# Reading a nanobody interface on a Holliday junction resolvase

The target is a Holliday junction resolvase from a Chloroflexota bacterium, an enzyme family that cuts four-way DNA junctions. The sequence shown may be one domain of the protein.

Target sequence: MSLNARNKGASGERELARWLHTNMKLDKLPERNLEQVRHGGSDLLVYPFFFECKRVECLDLRSWWIQVKTEAEKEDAIPVVAFRQNRKQWEFLISASHIGLDKSFVRLNHDVFLLWAANVLESV

The site lies toward the end of this chain. It combines a loop (I99 to D102 and nearby residues), a short strand (R107, L108), the turn at N109, and a helix that offers D111, V112, L115, A118, N119 and E122. Apolar patches therefore sit beside polar and acidic groups.

The binder is a nanobody, numbered sequentially along the chain shown.

Starting design: QVQLQESGGGLVQAGGSLRLSCAASGNISEDNIMGWYRQAPGKEREFVAAISSDGETYYADSVKGRFTISRDNAKNTVYLQMNSLKPEDTAVYYCASNWRLYWGQGTQVTVSS

Predicted starting complex, target first:
């Protein structure tokens, strides 16, 4: 992995952390998971959520979902993929069961994600 | 501060229809996300429907095809048209808006067989 690729991954994670801090009205900026840095991806733990960050133009939703489920299980956390393409808003993948759908995952725009996430946080 | 006011609940026979409304007031320039949850006695609160800022709609499978969410941005009001109601739809229905999860007081929907 080149230095530019590692810096781009860290930059995407920081971008997501700031977005979450502002839009979820968190008290402090989310911190990186150091274990994820070694594997070329990035994640953020925002209890009870485990975020896998994808700041890329090419989408691979099914593969990303499989990855985040595995990682979040290790943390006993709720898996979330956060992804963003240039000049678009963040979008999110969550387990479809959270909104009562009989399939593995669902793609939410940022607005509906925030509505759902707020409901989860009220439960903890 | 955002305030949410639900209305439209009541008692209806199975197969009937109701239309719920949720009007938002206060400082709402940032609160254009609205949705519906419901909670039946002894059960966890569950997602029913939501409408995004760009008009994309989301429905739980249990209500898909029977319920329709819509929004009137001029009135800052979200509607839930509920058709073909079943006894299983009996619950307190809550309107929700944006991140801080402003909940209304809820409106009771009771569907008799």

In its modelled complex, binder Y58 and D61 hold the strand and loop, S52 and S53 meet the target's N109 and D111, and I33 and L101 lie against the helix. Every structure and outcome here is computed by a prediction model; no assay has measured any of them.

## Trial 1

What happens when two substitutions are made together, G to Q at position 35 in CDR1 and Y to R at position 58 at the end of CDR2?

Result: a large predicted loss, so the starting design stays the running best. Y58 packs on the target's L108 and V112, and its side chain hydrogen-bonds to the backbone of N109; G35 only grazes L115. The variant has no reliable modelled pose. Arginine's charge probably suits the apolar L108 and V112 poorly, but the pair cannot be separated here.

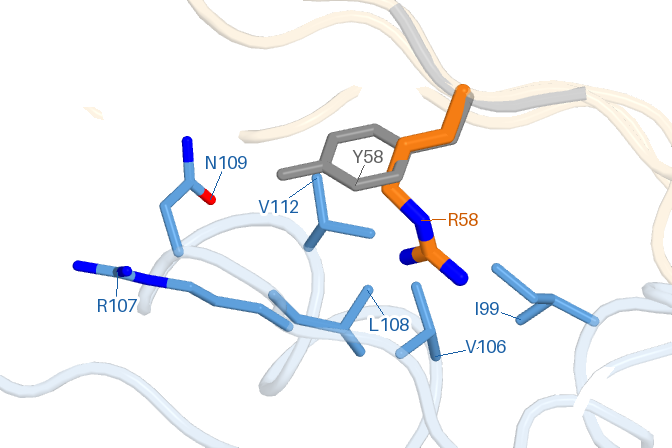
Y to R at position 58, laid onto the earlier pose, near the target's L108, N109 and V112; the old side chain is gray, the new one orange and the target's residues blue. These views use one predicted model apiece and draw its polar contacts as dashes; the description keeps to bonds found in a majority of the models.

## Trial 2

S52 sits in CDR2. What does S to T at position 52 do, given that both side chains carry a hydroxyl?

Result: the predicted effect is strongly negative, and the substitution is dropped. S52 hydrogen-bonds to the target's N109, and the model gives no dependable placement for T52. Since the hydroxyl is still there, the added methyl group may be what does not fit.

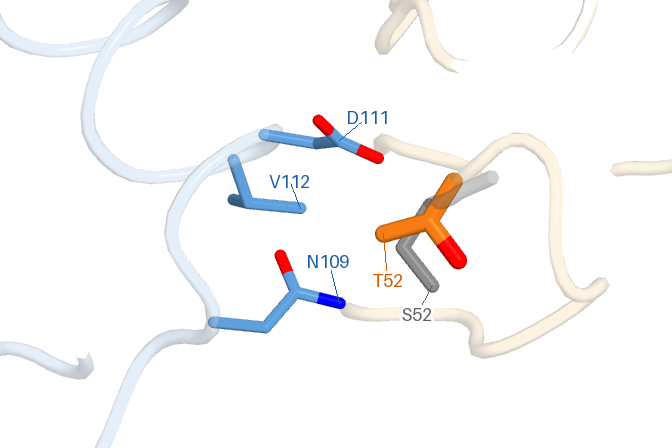
S to T at position 52, laid onto the earlier pose, with the target's N109, D111 and V112.

## Trial 3

Two CDR3 residues change together: W to Y at position 99 and L to D at position 101. How does the design respond?

Result: it falls far behind the running best, which is unchanged. W99 packs on the target's K25, and L101 packs on A118 and E122; neither replacement is placed with confidence. Aspartate brings a negative charge toward the acidic E122, a likely handicap, though the share of each substitution remains unknown.

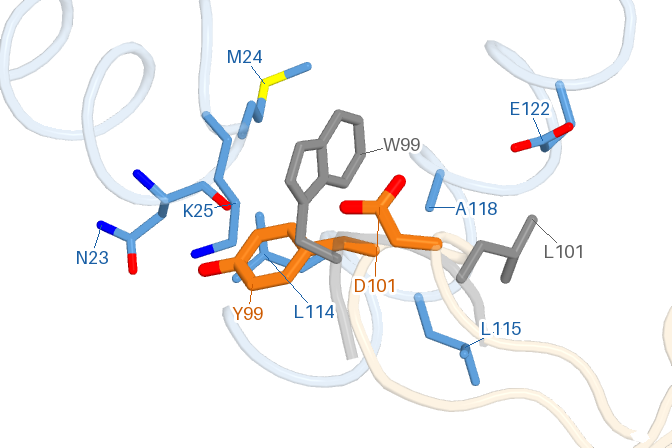
W to Y at position 99 and L to D at position 101, laid onto the earlier pose, near the target's K25, A118 and E122.

## Trial 4

S53 is next to S52 in CDR2. What follows from S to K at position 53?

Result: a clear predicted gain, and K53 is carried forward. S53 meets the target's D111 through both its backbone and its side chain. K53 keeps only the backbone hydrogen bond, and binder L101 no longer packs on A118. The listed contacts shrink, so they do not explain the gain; perhaps a longer side chain than serine's simply suits this spot.

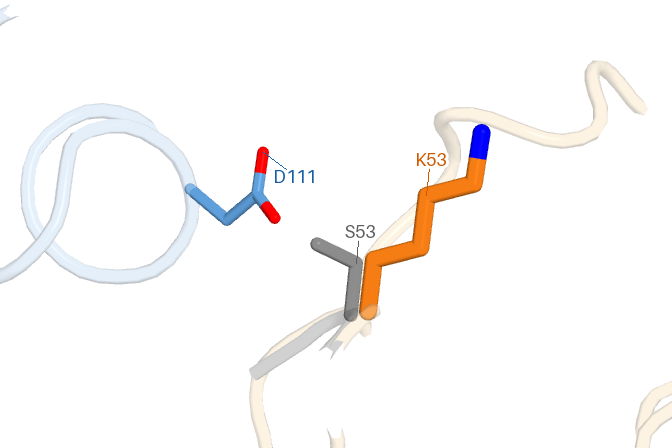
S to K at position 53, beside the target's D111.

## Trial 5

With K53 in place, A to N at position 50 in CDR2 is combined with S to N at position 97 in CDR3. Does the pair help or hurt?

Result: the predicted loss is large, and neither substitution is kept. A50 lightly touches the target's V112 and L115, while S97 does the same with L115 and A118. The variant lacks a trustworthy pose. Asparagine is larger than either original residue, so crowding is a plausible cause, but the two effects are not isolated.

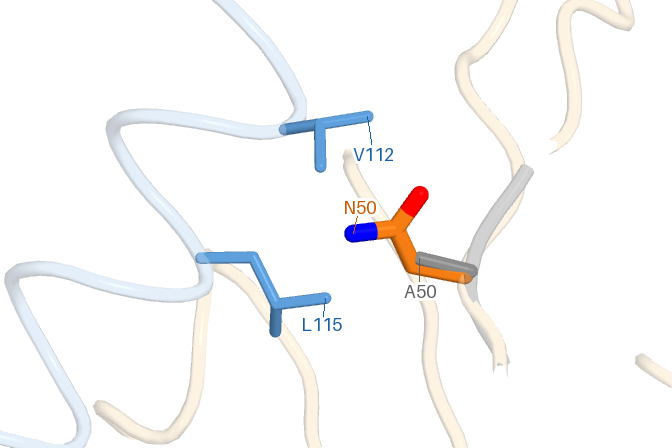
A to N at position 50, laid onto the earlier pose, facing the target's V112 and L115.

## Trial 6

What does Y to R at position 58 do on its own, now in the K53 background?

Result: again a severe predicted loss, and Y58 stays. The tyrosine's packing on the target's L108 and V112 and its bond to the backbone of N109 have no confident replacement. This substitution is therefore damaging without any change at position 35. A charged side chain is likely a poor substitute for an aromatic one against these apolar residues.

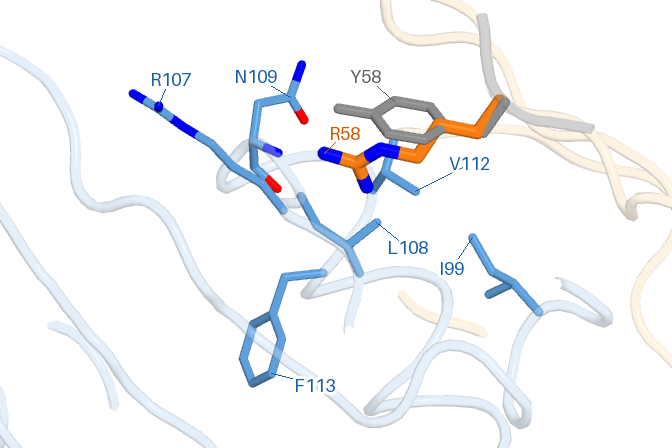
Y to R at position 58, laid onto the earlier pose, with the target's L108, N109 and V112.

## Trial 7

I to G at position 33 in CDR1 is paired with E to N at position 56 in CDR2. Where does the prediction move?

Result: the predicted effect is positive, and both substitutions join the running best. I33 packs on the target's D111, whereas G33 only brushes D111 and L115. N56 keeps the hydrogen bond that E56 makes to N109 and also packs on it. Elsewhere in the binder, R45 gains a hydrogen bond to N119, Y58 gains one to N109, and A96 now packs on L115; S52 loses its bond to N109. These new contacts may outweigh the lost isoleucine packing, but the credit cannot be divided.

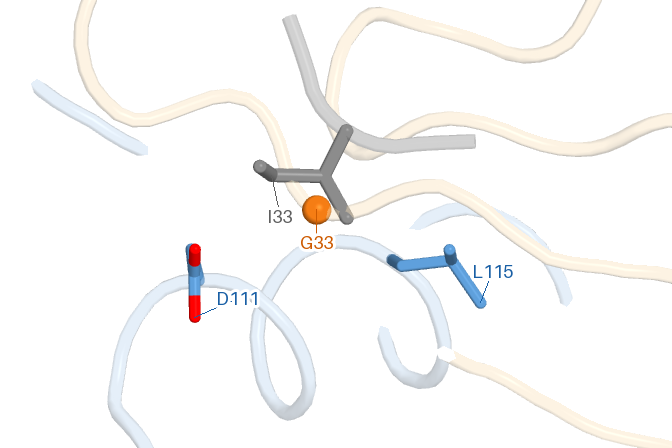
I to G at position 33, near the target's D111 and L115.

## Trial 8

Does position 53 need lysine? The test is K to Y at position 53.

Result: no clear predicted change, so K53 remains. Both residues make the same backbone hydrogen bond to the target's D111. As neutral tyrosine does about as well, a positive charge does not seem essential here.

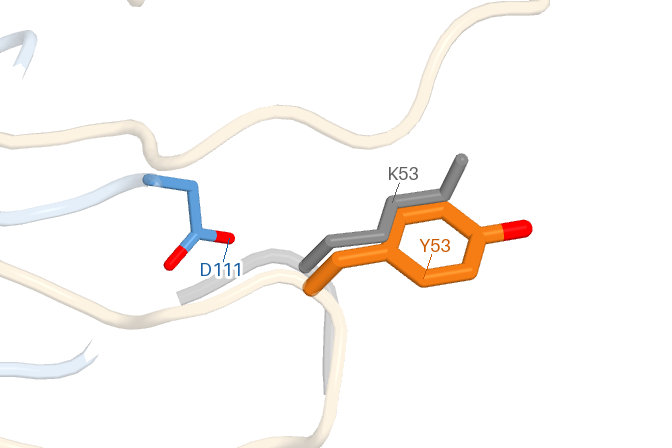
K to Y at position 53, beside the target's D111.

## Trial 9

S97 is in CDR3. What is the effect of S to Q at position 97 alone?

Result: a steep predicted loss; S97 is retained. The serine makes only light contact with the target's L115 and A118, yet Q97 has no confident pose. Glutamine's longer side chain is probably hard to accommodate.

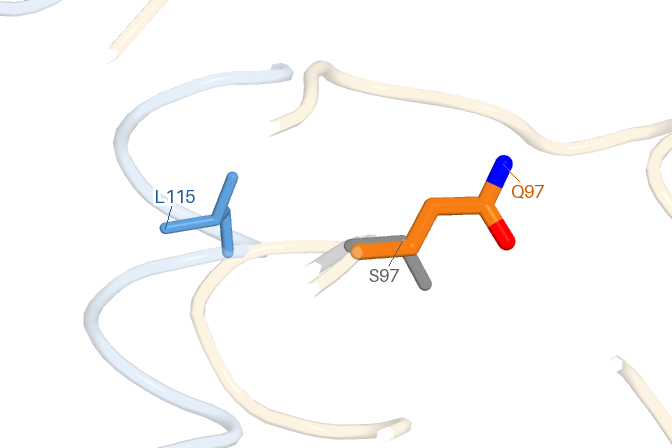
S to Q at position 97, laid onto the earlier pose, near the target's L115.

## Trial 10

Next door, N to G at position 98 removes a side chain. How much does the prediction depend on it?

Result: very little, as the variant ranks level with the running best and is not adopted. N98 packs on the target's L114 and L115, while G98 just skims L114, L115 and A118. The asparagine side chain therefore appears to contribute little overall.

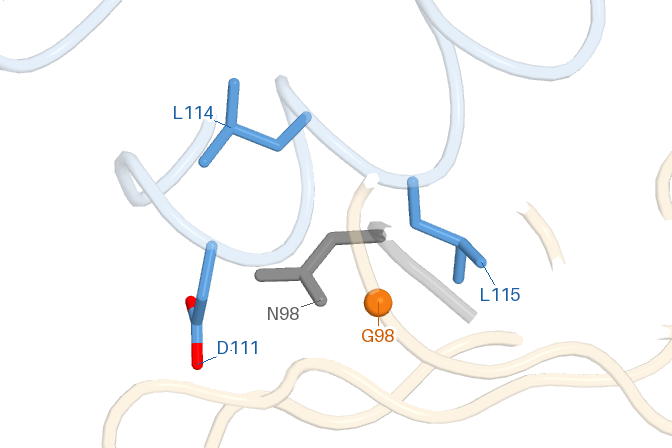
N to G at position 98, with the target's D111, L114 and L115.

## Trial 11

S to Q at position 52 is now combined with K to Y at position 53. What does the pair do?

Result: a large predicted loss, with the running best untouched. S52 packs on the target's N109 and K53 makes its backbone bond to D111; neither new residue is confidently placed. Tyrosine at 53 is harmless alone in this background, so the glutamine is the likelier problem, perhaps because of its size.

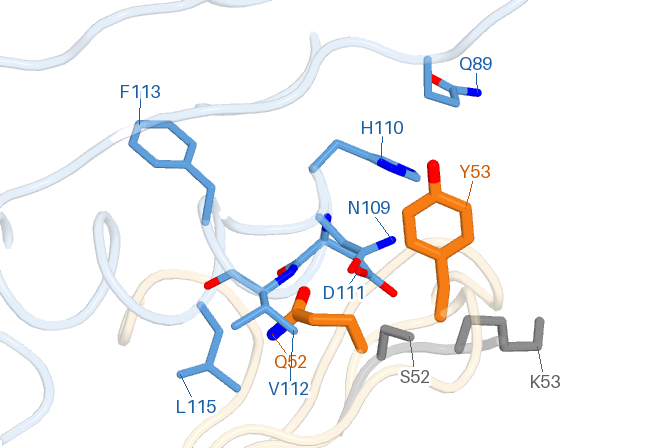
S to Q at position 52 and K to Y at position 53, laid onto the earlier pose, near the target's N109 and D111.

## Trial 12

What if G to N at position 33 comes together with L to F at position 101?

Result: the predicted effect is heavily negative, and both are rejected. G33 lightly touches the target's D111 and L115, and L101 packs on A118. The pose is lost to confidence for both replacements. Each adds bulk, which may be the difficulty, but this trial cannot say which matters more.

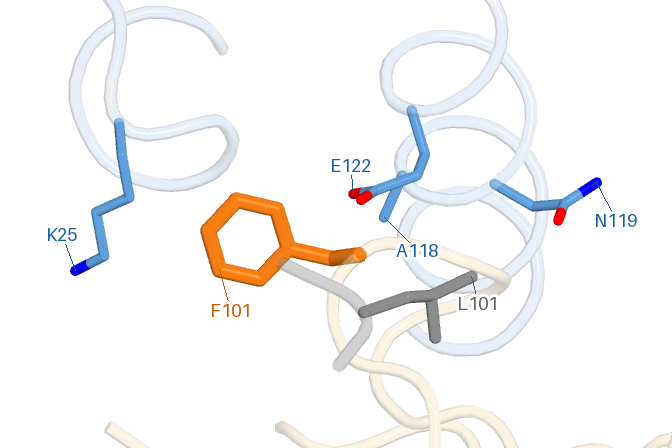
L to F at position 101, laid onto the earlier pose, near the target's A118, N119 and E122.

## Trial 13

G to R at position 35 is tried with S to L at position 97. Does either large side chain find a place?

Result: apparently not, since the predicted loss is large and the running best stands. G35 barely reaches the target's L115, and S97 grazes L115 and A118. Neither R35 nor L97 has a reliable position. Both are much bulkier than what they replace, a probable but unseparated cause.

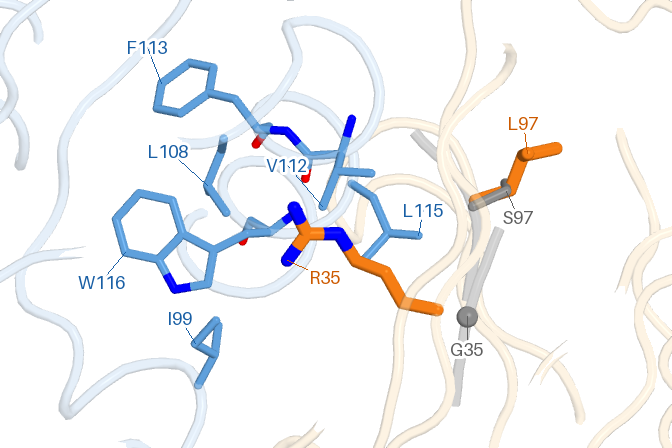
G to R at position 35 and S to L at position 97, laid onto the earlier pose, near the target's L115 and W116.

## Trial 14

How does position 35 respond to a minimal change, G to S?

Result: with another large predicted loss, so G35 is kept. Its contact with the target's L115 is slight, and S35 has no confident pose. Even a small side chain may be too much here, although the contacts alone do not show why.

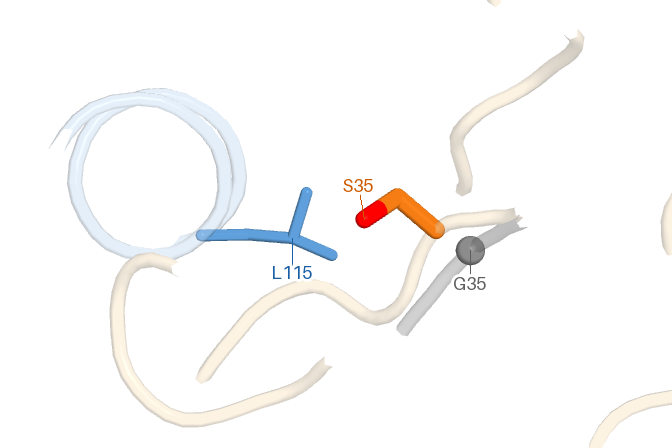
G to S at position 35, laid onto the earlier pose, near the target's L115.

## Trial 15

N32 lies in CDR1 near an acidic target residue. What does N to R at position 32 bring?

Result: a marked predicted loss, and N32 stays. It only touches the target's D111 lightly. Opposite charges might be expected to attract, yet R32 is not confidently placed, and the contacts do not explain the failure.

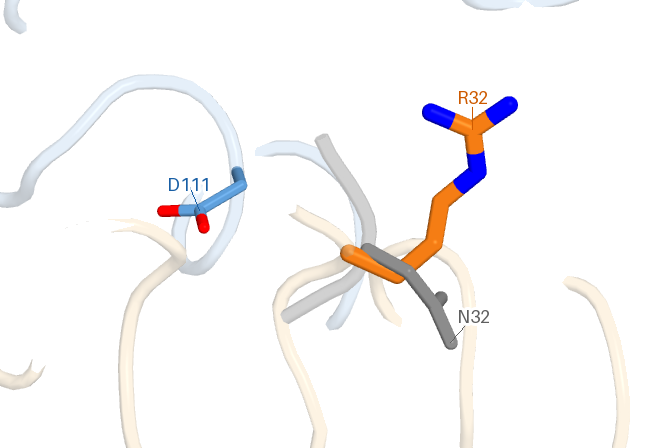
N to R at position 32, laid onto the earlier pose, beside the target's D111.

## Trial 16

N to I at position 56 swaps a polar side chain for an apolar one. Does the ranking shift?

Result: not noticeably; the prediction is about even, and N56 remains. N56 hydrogen-bonds to and packs on the target's N109, while I56 merely grazes it. Binder Y58 also loses its bond to the N109 side chain. These polar contacts seem to add little to the predicted ranking.

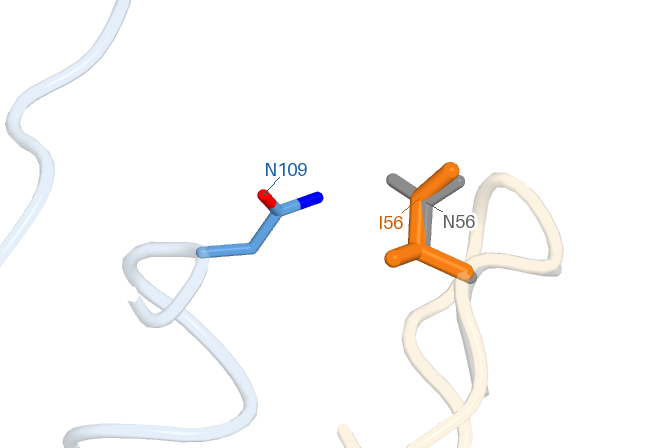
N to I at position 56, beside the target's N109.

## Trial 17

Finally, G to H at position 33 tests that CDR1 position by itself. What is the outcome?

Result: a large predicted loss, leaving G33 in place. The glycine only brushes the target's D111 and L115, and H33 has no dependable pose. A bulky, polar ring is probably unwelcome here.

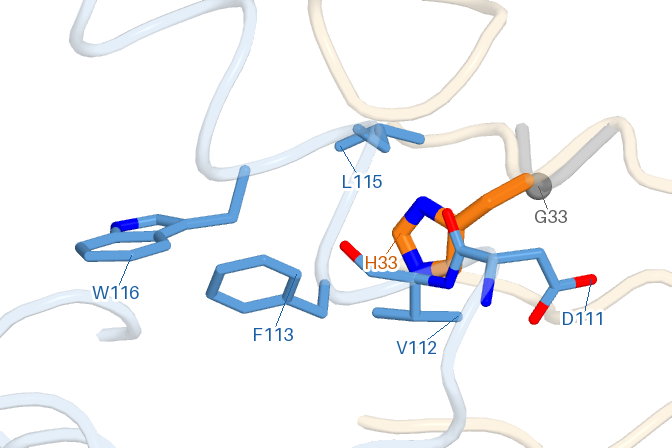
G to H at position 33, laid onto the earlier pose, near the target's D111, V112 and L115.

## The overall best

The best design carries K53, G33 and N56, and is predicted to be far better than the start.

Final design: QVQLQESGGGLVQAGGSLRLSCAASGNISEDNGMGWYRQAPGKEREFVAAISKDGNTYYADSVKGRFTISRDNAKNTVYLQMNSLKPEDTAVYYCASNWRLYWGQGTQVTVSS

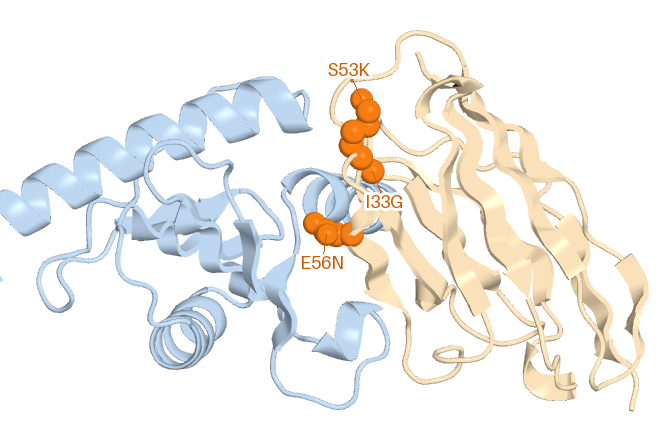
The whole final complex, with the target pale blue, the binder pale orange and the side chains that differ from the start as orange spheres.

## What this target wants from a binder

The predictions favor an aromatic, hydrogen-bonding tyrosine at 58, set against the target's L108, V112 and N109; arginine there is costly even alone. They favor compact residues where the binder runs close to the helix: glycine at 35, where even serine fails, and serine at 97, where glutamine fails. Serine at 52 is also favored beside N109, since threonine fails.

At 33, glycine belongs to the best design and histidine is harmful, but isoleucine is tolerated in the start, so size alone is not the rule. Position 53 accepts lysine or tyrosine while its backbone holds D111. Positions 56 and 98 are forgiving: asparagine ranks level with isoleucine at the first and with glycine at the second.

Keeping apolar L101 near A118 looks sensible, though its replacements were only tried in pairs, as were those of A50 and W99. Among untested residues, F47 packs on I99, and D61 bonds to G100 and D102, so both are reasonable to preserve. What to avoid is added bulk at 35, 52 and 97, and arginine at 32 or 58, even where the acidic D111 seems to invite a positive charge.